# Redesigning a minibinder for a Pyrobaculum PIN domain protein

The target was a PIN domain-containing protein from Pyrobaculum.

Target sequence: MTRGVVLGILDGELADVEREIVSGRLIPYISAVNLAEVEYVLRRRAGAEAASRVVDLLTKSRVFKVVDRLELHRAAAECKCKNAVAIGDCYAIALACLLGVKAYFRREVELERVVKRNRELEDVVYFI

Starting binder sequence: RDELVIKESKNRLDVSVGKNRVVIERDDDGKVHVRIELDGETIERTFDDIDVEIDHFVFPDGDNATVLVAVISNDDPGAHPNVFYAARYRLRR

Predicted complex (target, then binder):
């Protein structure tokens, strides 16, 4: 999962995705890097104390599986070298590839262009 | 306009925002029952673990806020997935 999807759930914009997670039909994975992105955005929006509490609830609830492995970092670096994609997005793509699942993304015009022109990314990226 | 309503007692936490609602209740047998109403779907979970922590937190964010509700197992890394619920609402000014 990407920063944008996690924030969209917290913002009430992705009720279908939240419903799938709460029901147990979807068990989302997130890289530690993408979780750090969630935290820094929340720190900017709501201050350090509130951001820490939200991230703590996300991790303690274990609704999200947090991944921080050397092979993920290597795969993200490869993705970054091959594609005009931000490093955080490369982590989400790399994680999906390693797990054999889809990477959930919010729609963005620039990213959609990159994915549309690259069959390997199109097979992995799921826009919600 | 949707508003946050929290009703909390010794054995029950009831949190609603509009049509979305989570009710967490400890029964006399020591079980924890969770009922979530989210966009017209009802989801029910039951936990037999008496060491379950129930937590909620409201974080304000400009003109809006989000309520988070979680059911957390404290002692079992292999436990069933816990419950996490988020609902956003506009703060009254």
């Amino acid at each position: 999962m990407t920063r944008g999807v996690v924030l969209g759930i917290l913002d009430g914009e992705l009720a279908d995705v939240e419903r799938e997670i709460v029901s147990g039909r979807l068990i989302p994975y997130i890289s530690a890097v993408n979780l750090a992105e969630v935290e820094y955005v929340l720190r900017r929006r709501a201050g350090a104390e509130a951001a820490s509490r939200v991230v703590d609830l996300l991790t303690k609830s274990r609704v999200f599986k947090v991944v921080d492995r050397l092979e993920l970092h290597r795969a993200a670096a490869e993705c970054k070298c091959k594609n005009a994609v931000a490093i955080g997005d490369c982590y989400a793509i790399a994680l999906a590839c390693l797990l054999g699942v889809k990477a959930y993304f919010r729609r963005e015009v620039e990213l959609e262009r990159v994915v549309k022109r690259n069959r390997e990314l199109e097979d992995v990226v799921y826009f919600i | 306009r949707d508003e946050l309503v929290i009703k909390e007692s010794k054995n029950r936490l009831d949190v609603s925002v509009g049509k979305n609602r989570v009710v967490i209740e400890r029964d006399d047998d020591g079980k924890v029952h969770v009922r979530i109403e989210l966009d017209g779907e009802t989801i029910e979970r039951t936990f037999d673990d008496i060491d379950v922590e129930i937590d909620h937190f409201v974080f304000p964010d400009g003109d809006n806020a989000t309520v988070l509700v979680a059911v957390i197992s404290n002692d079992d890394p292999g436990a069933h997935p816990n419950v996490f619920y988020a609902a956003r609402y506009r703060l009254r000014r």

All structures and binding outcomes here were predicted by computer, and none was measured experimentally.

## Round 1

With arginine in place of the binder's Tyr85, the design was expected to bind about as well as before. On strand 8, tyrosine had only grazed the target's Glu18, whereas arginine formed a salt bridge with it. Exposed charge pairs often gain little over being surrounded by water, which may explain the tie. The starting design remained the running best.

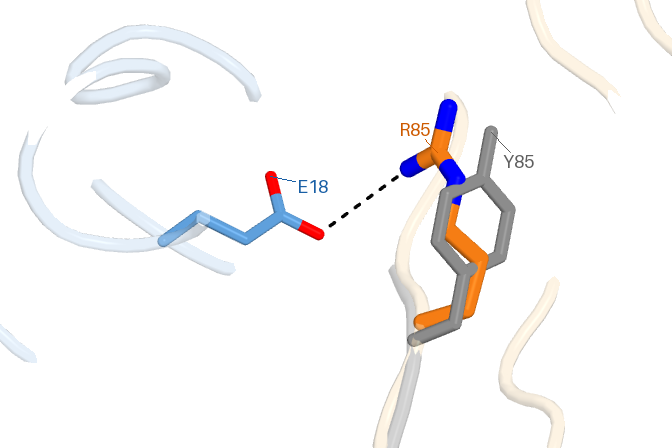
Arginine in place of binder Tyr85 beside target Glu18, with the old side chain gray, the new one orange and target residues blue. Here and below, any dashes link polar atoms that lie close in one sampled model; the discussion ignores those that don't recur across predictions.

## Round 2

Leucine in place of the binder's Phe84 gave what was expected to be a stronger binder. The strand 8 phenylalanine had rested against the target's Leu10, Leu58 and Val63, while leucine met the target's Leu57 and Leu58. A smaller, branched side chain may have fitted this hydrophobic patch more comfortably than a rigid ring. The variant became the running best.

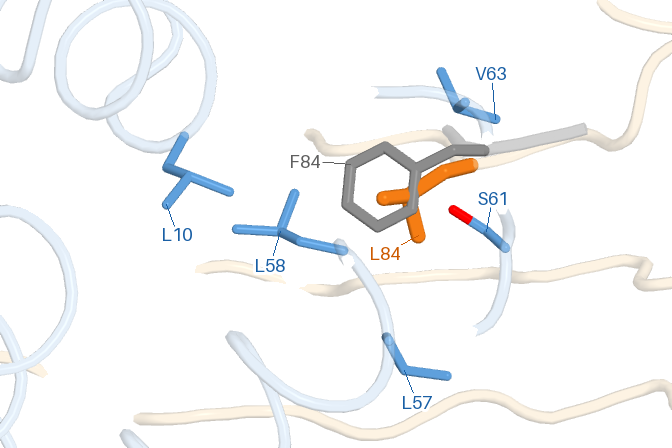
Leucine in place of binder Phe84, with target Leu10, Leu57, Leu58, Ser61 and Val63.

## Round 3

The design with leucine in place of the binder's Asp61 was expected to be a weaker binder. On strand 6, aspartate had formed a salt bridge with the target's Arg45, though it also lay near the like-charged target Asp11. Leucine touched both, along with target Leu10, but could not pair with a charge. The binder's Arg88 also lost its salt bridge to target Asp11. This cluster of charges probably mattered more than the added packing, and Asp61 stayed.

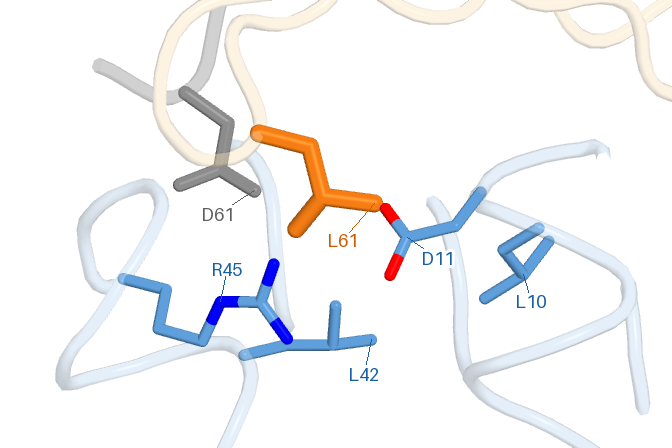
Leucine in place of binder Asp61, with target Leu10, Asp11, Leu42 and Arg45.

## Round 4

Tyrosine in place of the binder's Leu38, together with glutamate in place of its Thr66, was expected to make a much weaker binder. Leu38 on strand 4 had nestled against the target's Glu18, Arg19 and Val22, and Thr66 on strand 7 had hydrogen-bonded to the backbone of target Leu10. The variant could not be placed reliably on the target. Tyrosine may have been too bulky, or glutamate unable to replace the threonine hydroxyl, but their effects could not be separated. Both were discarded.

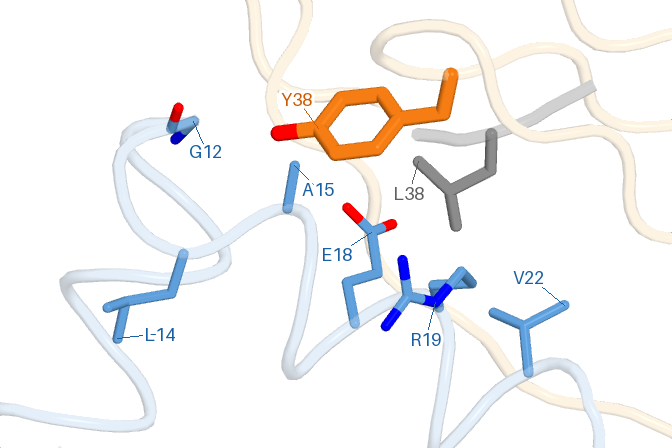
Tyrosine in place of binder Leu38, laid onto the earlier design's pose, with target Gly12, Leu14, Ala15, Glu18, Arg19 and Val22.

## Round 5

Putting leucine in place of the binder's Phe57 produced a design expected to be a stronger binder. This strand 6 position kept its contacts with the target's Arg53 and Val54 and now reached the target's own Leu57. Nearby, binder Asp55 settled against target Leu57 and binder Phe59 against target Ala46. Removing the ring may have let the strand sit more snugly along the helix. This became the running best, carrying leucines at 57 and 84.

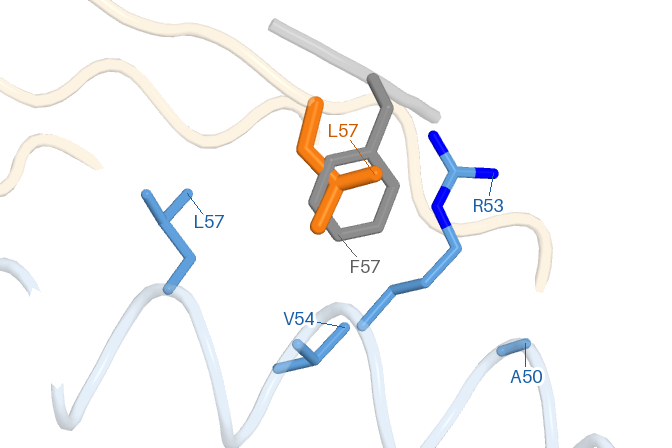
Leucine in place of binder Phe57, with target Ala50, Arg53, Val54 and Leu57.

## Round 6

A weaker binder was expected from valine in place of the binder's Ala86. Valine preserved this strand 8 residue's backbone hydrogen bond to the target's Glu18 and added packing against target Ile9 and Glu18. However, binder Leu68 left target Val54, and binder Pro81 left target Gly24 and Ile27. The extra bulk may have propped the surfaces apart, so that a local gain cost contacts elsewhere. Alanine was retained.

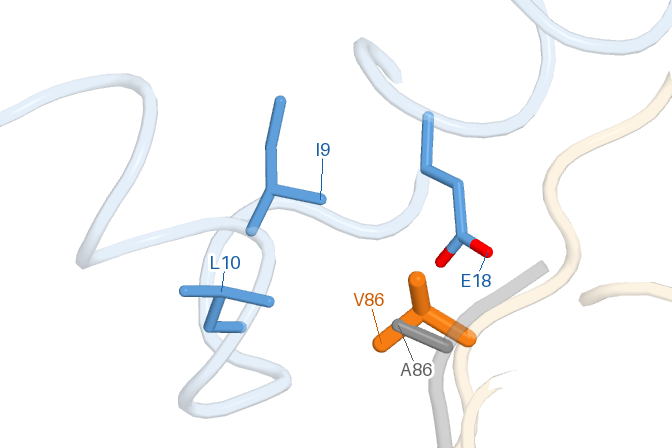
Valine in place of binder Ala86, with target Ile9, Leu10 and Glu18.

## Round 7

The binder next received alanine in place of Glu53 and methionine in place of Leu84, and was expected to be a much weaker binder. Glu53 on strand 6 had formed a salt bridge with the target's Lys60, whereas alanine made no lasting contact. In the running best, Leu84 touched the target's Leu57, Leu58 and Val63; methionine no longer reached target Leu57. The missing charge pair, the looser packing or both could have been responsible. Neither change was kept.

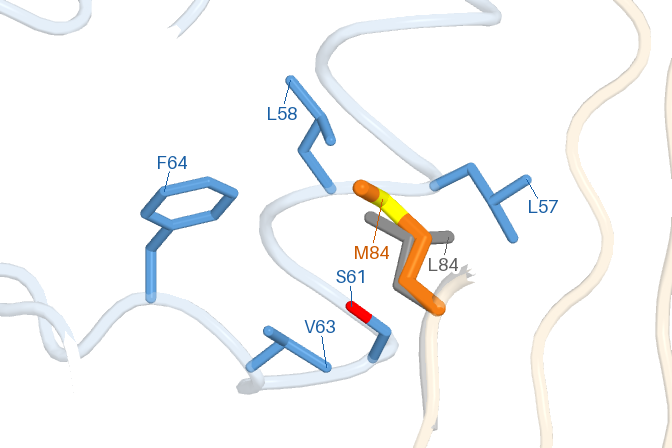
Methionine in place of binder Leu84, with target Leu57, Leu58, Ser61, Val63 and Phe64.

## Round 8

With histidine in place of the binder's Arg45 and phenylalanine in place of its Leu68, the design was expected to be a weaker binder. On strand 5, histidine maintained arginine's hydrogen bond to the backbone of target Val22 and also touched target Ser23. On strand 7, phenylalanine kept leucine's contacts with target Val54 and Leu57 and added target Leu10. These gains did not explain the outcome, although lost contacts elsewhere, including binder Ile43 with target Arg19, hinted at a shifted fit. The running best stood.

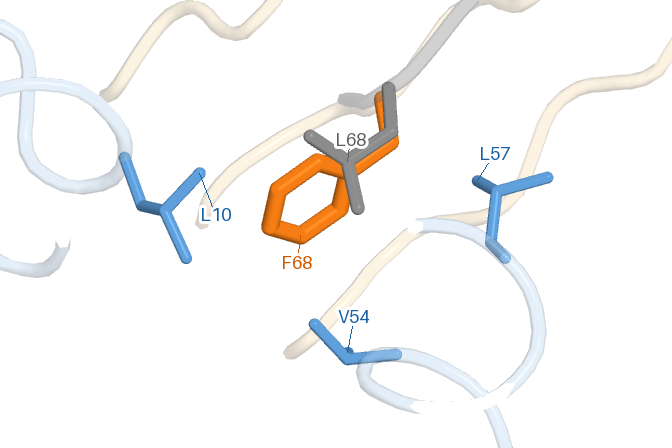
Phenylalanine in place of binder Leu68, with target Leu10, Val54 and Leu57.

## Round 9

Alanine in place of the binder's Ile43, paired with phenylalanine in place of its Tyr85, was expected to yield a weaker binder. Ile43 on strand 5 had lain against the target's Arg19 and Ser23, while alanine met target Arg19 and Val22. Binder position 85 stayed at the fringe, just brushing target Glu18. Elsewhere, binder Asp39 lost its salt bridge to target Arg19, and binder Leu84 drew away from target Leu57 and Leu58. Shrinking Ile43 may have unsettled the fit, though that change was not tested alone. The pair was dropped.

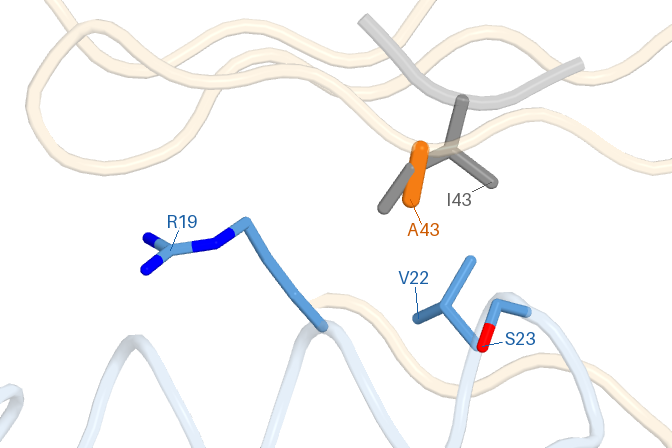
Alanine in place of binder Ile43, with target Arg19, Val22 and Ser23.

## Round 10

The variant with leucine in place of the binder's Ile36 was expected to be a much weaker binder. Either side chain touched the target's Val22 from strand 4, so the direct contact did not account for the drop. Binder Ile43 did lose target Arg19, and binder Leu84 lost target Leu57. Isoleucine branches close to the backbone and favors strands, so it may have held the sheet in a shape that leucine could not. Ile36 stayed.

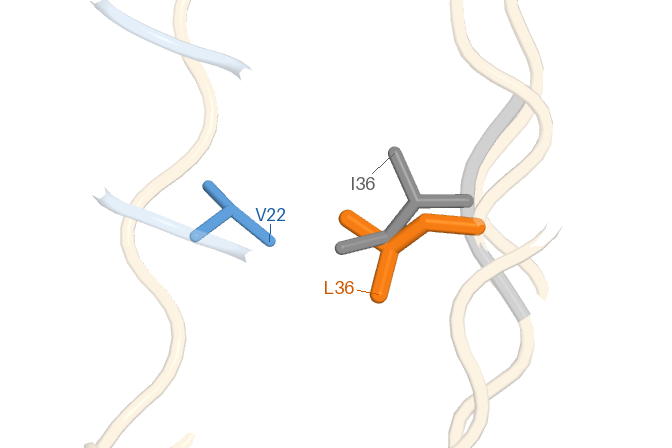
Leucine in place of binder Ile36, with target Val22.

## Round 11

A much weaker binder was expected with alanine in place of the binder's Leu84. Alanine still touched the target's Val63 but fell short of target Leu57 and Leu58. Binder Leu68 picked up target Leu58 while giving up target Val54. The short side chain probably left the hydrophobic patch underfilled. Together with the phenylalanine comparison, this suggested a preference for intermediate size, and leucine was retained.

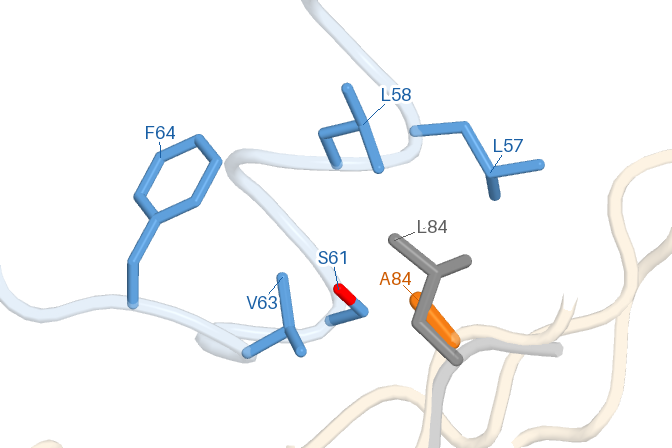
Alanine in place of binder Leu84, with target Leu57, Leu58, Ser61, Val63 and Phe64.

## Round 12

Methionine in place of the binder's Arg88 was expected to make a much weaker binder. From strand 8, arginine had leaned on the target's Asp11 and formed a salt bridge with it, despite lying near the positive target Arg45. With methionine, which is long but uncharged, no dependable arrangement of the complex emerged. The charge pair therefore seemed to be an important anchor, and Arg88 stayed.

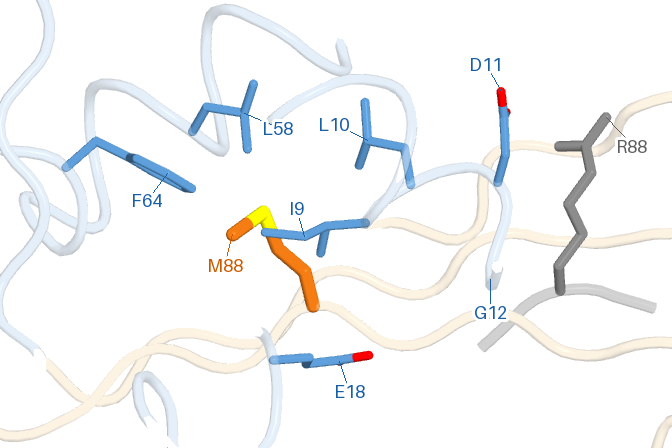
Methionine in place of binder Arg88, laid onto the earlier design's pose, with target Ile9, Leu10, Asp11, Gly12, Glu18, Leu58 and Phe64.

## Round 13

Combining glutamate in place of the binder's Arg45 with isoleucine in place of its Leu57 gave what was expected to be a much weaker binder. Binder Arg45 had hydrogen-bonded to the backbone of target Val22, and binder Leu57 had contacted target Arg53, Val54 and Leu57. The variant's placement was too uncertain to assign new contacts. Glutamate cannot normally donate a hydrogen bond to a backbone carbonyl, and isoleucine branches differently from leucine, so either might have disrupted the fit. Both were set aside.

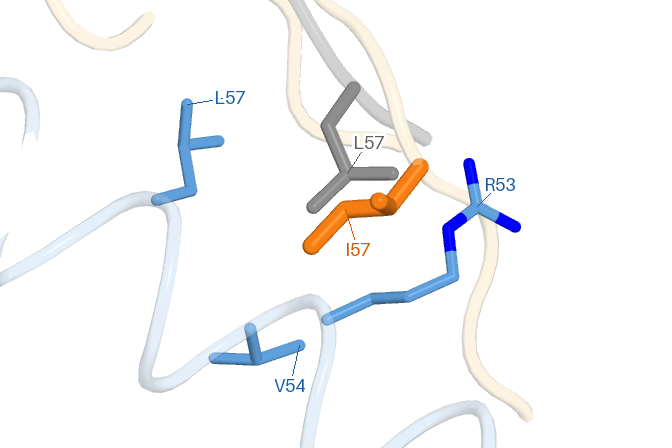
Isoleucine in place of binder Leu57, with target Arg53, Val54 and Leu57.

## Round 14

With leucine in place of the binder's Ile43, a weaker binder was expected. The side chain kept target Ser23 but traded target Arg19 for Val22, and the neighboring binder Ile36 lost its own contact with target Val22. Leucine may have displaced that neighbor. Since the variant containing alanine had also fared worse, isoleucine's particular shape seemed to suit this site, and it was kept.

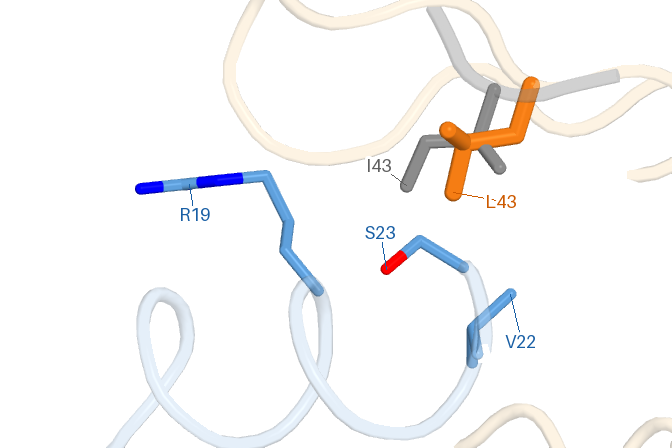
Leucine in place of binder Ile43, with target Arg19, Val22 and Ser23.

## Round 15

Lysine in place of the binder's Pro60, along with phenylalanine in place of its Tyr85, was expected to give a stronger binder. Before and after, position 60 only skimmed the target's Ala46 and position 85 its Glu18, so direct contacts explained little. Elsewhere, binder Leu38 gained packing against target Val22, and binder Asp39 against target Arg19. Replacing proline, which lacks a backbone amide hydrogen, may have made strand 6 more regular, but neither change was tested alone. Both entered the running best.

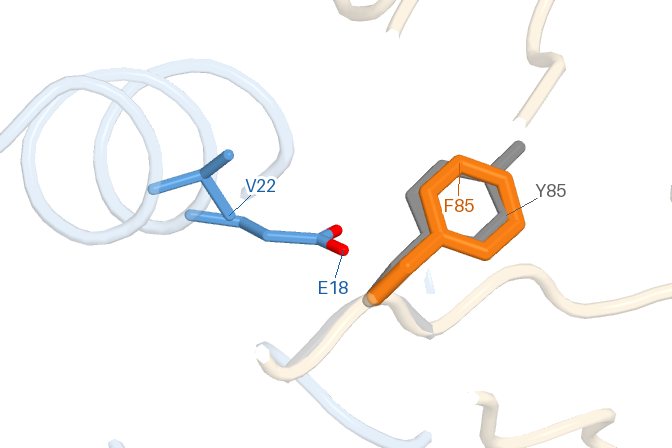
Phenylalanine in place of binder Tyr85, with target Glu18 and Val22.

## Round 16

The design carrying glutamate in place of the binder's Ile72 was expected to be a much weaker binder. Both strand 7 side chains lay against the target's Lys60 and Ser61, but glutamate formed no salt bridge with the lysine. Binder Ile36 and Leu38 also came away from target Val22. The site probably needed nonpolar packing, and a partly buried, unpaired charge would have been costly. Ile72 stayed.

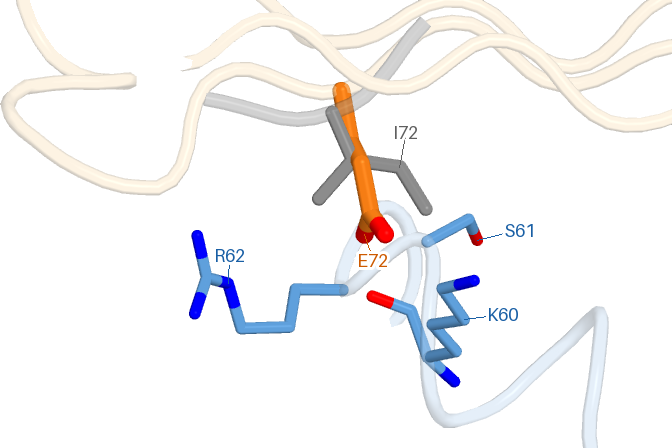
Glutamate in place of binder Ile72, with target Lys60, Ser61 and Arg62.

## Round 17

Arginine in place of the binder's Thr66 was expected to produce a much weaker binder. Threonine had sat against the target's Leu10 and hydrogen-bonded to its backbone. Arginine gave up those contacts for a salt bridge with target Asp11, which brought it near the like-charged target Arg45. A short hydroxyl-bearing side chain seemed better suited here, consistent with the earlier glutamate-containing variant. The change was not kept.

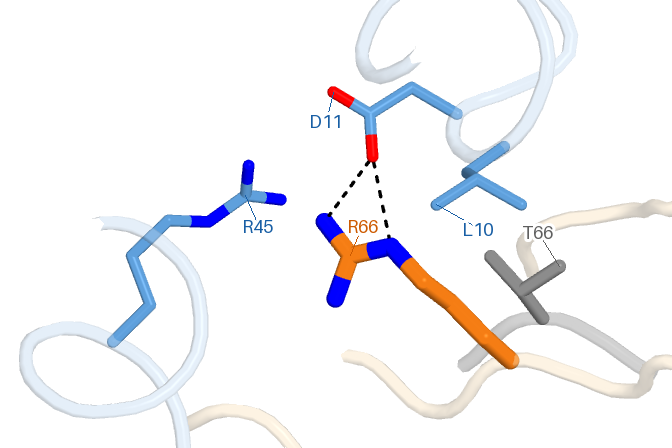
Arginine in place of binder Thr66, with target Leu10, Asp11 and Arg45.

## The resulting design

The best design overall came from round 15 and carried Leu57, Lys60, Leu84 and Phe85. It was expected to be a much stronger binder than the starting design, and its interface was predicted with confidence.

Final binder sequence: RDELVIKESKNRLDVSVGKNRVVIERDDDGKVHVRIELDGETIERTFDDIDVEIDHLVFKDGDNATVLVAVISNDDPGAHPNVLFAARYRLRR

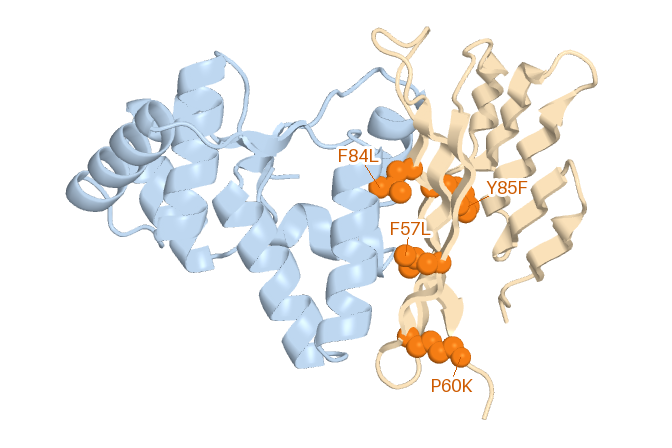
The whole final complex, with the target pale blue, the binder pale orange and side chains that differ from the start as orange spheres.

## What the predictions favor

The predictions favored a sheet of closely fitting nonpolar side chains laid across the target's helices. Binder positions 57 and 84 preferred leucine to phenylalanine, and alanine appeared too small at 84. With binder Phe59 and Leu68, these leucines covered the target patch around Val54, Leu57 and Leu58. Isoleucine was favored at binder positions 36 and 43, near target Val22, and at 72, against target Lys60 and Ser61. Position 86 did better with alanine than valine.

The favored polar anchors were binder Arg88 with target Asp11, binder Asp61 with target Arg45, and binder Thr66 with the backbone of target Leu10. Position 85 at the rim tolerated variety, while lysine at 60 was supported only in combination with Phe85.

The predictions argued against neutralizing those charged anchors, putting charge at binder positions 66 or 72, and treating leucine and isoleucine as interchangeable. An added contact or salt bridge was no guarantee of stronger predicted binding, especially when the fit loosened elsewhere.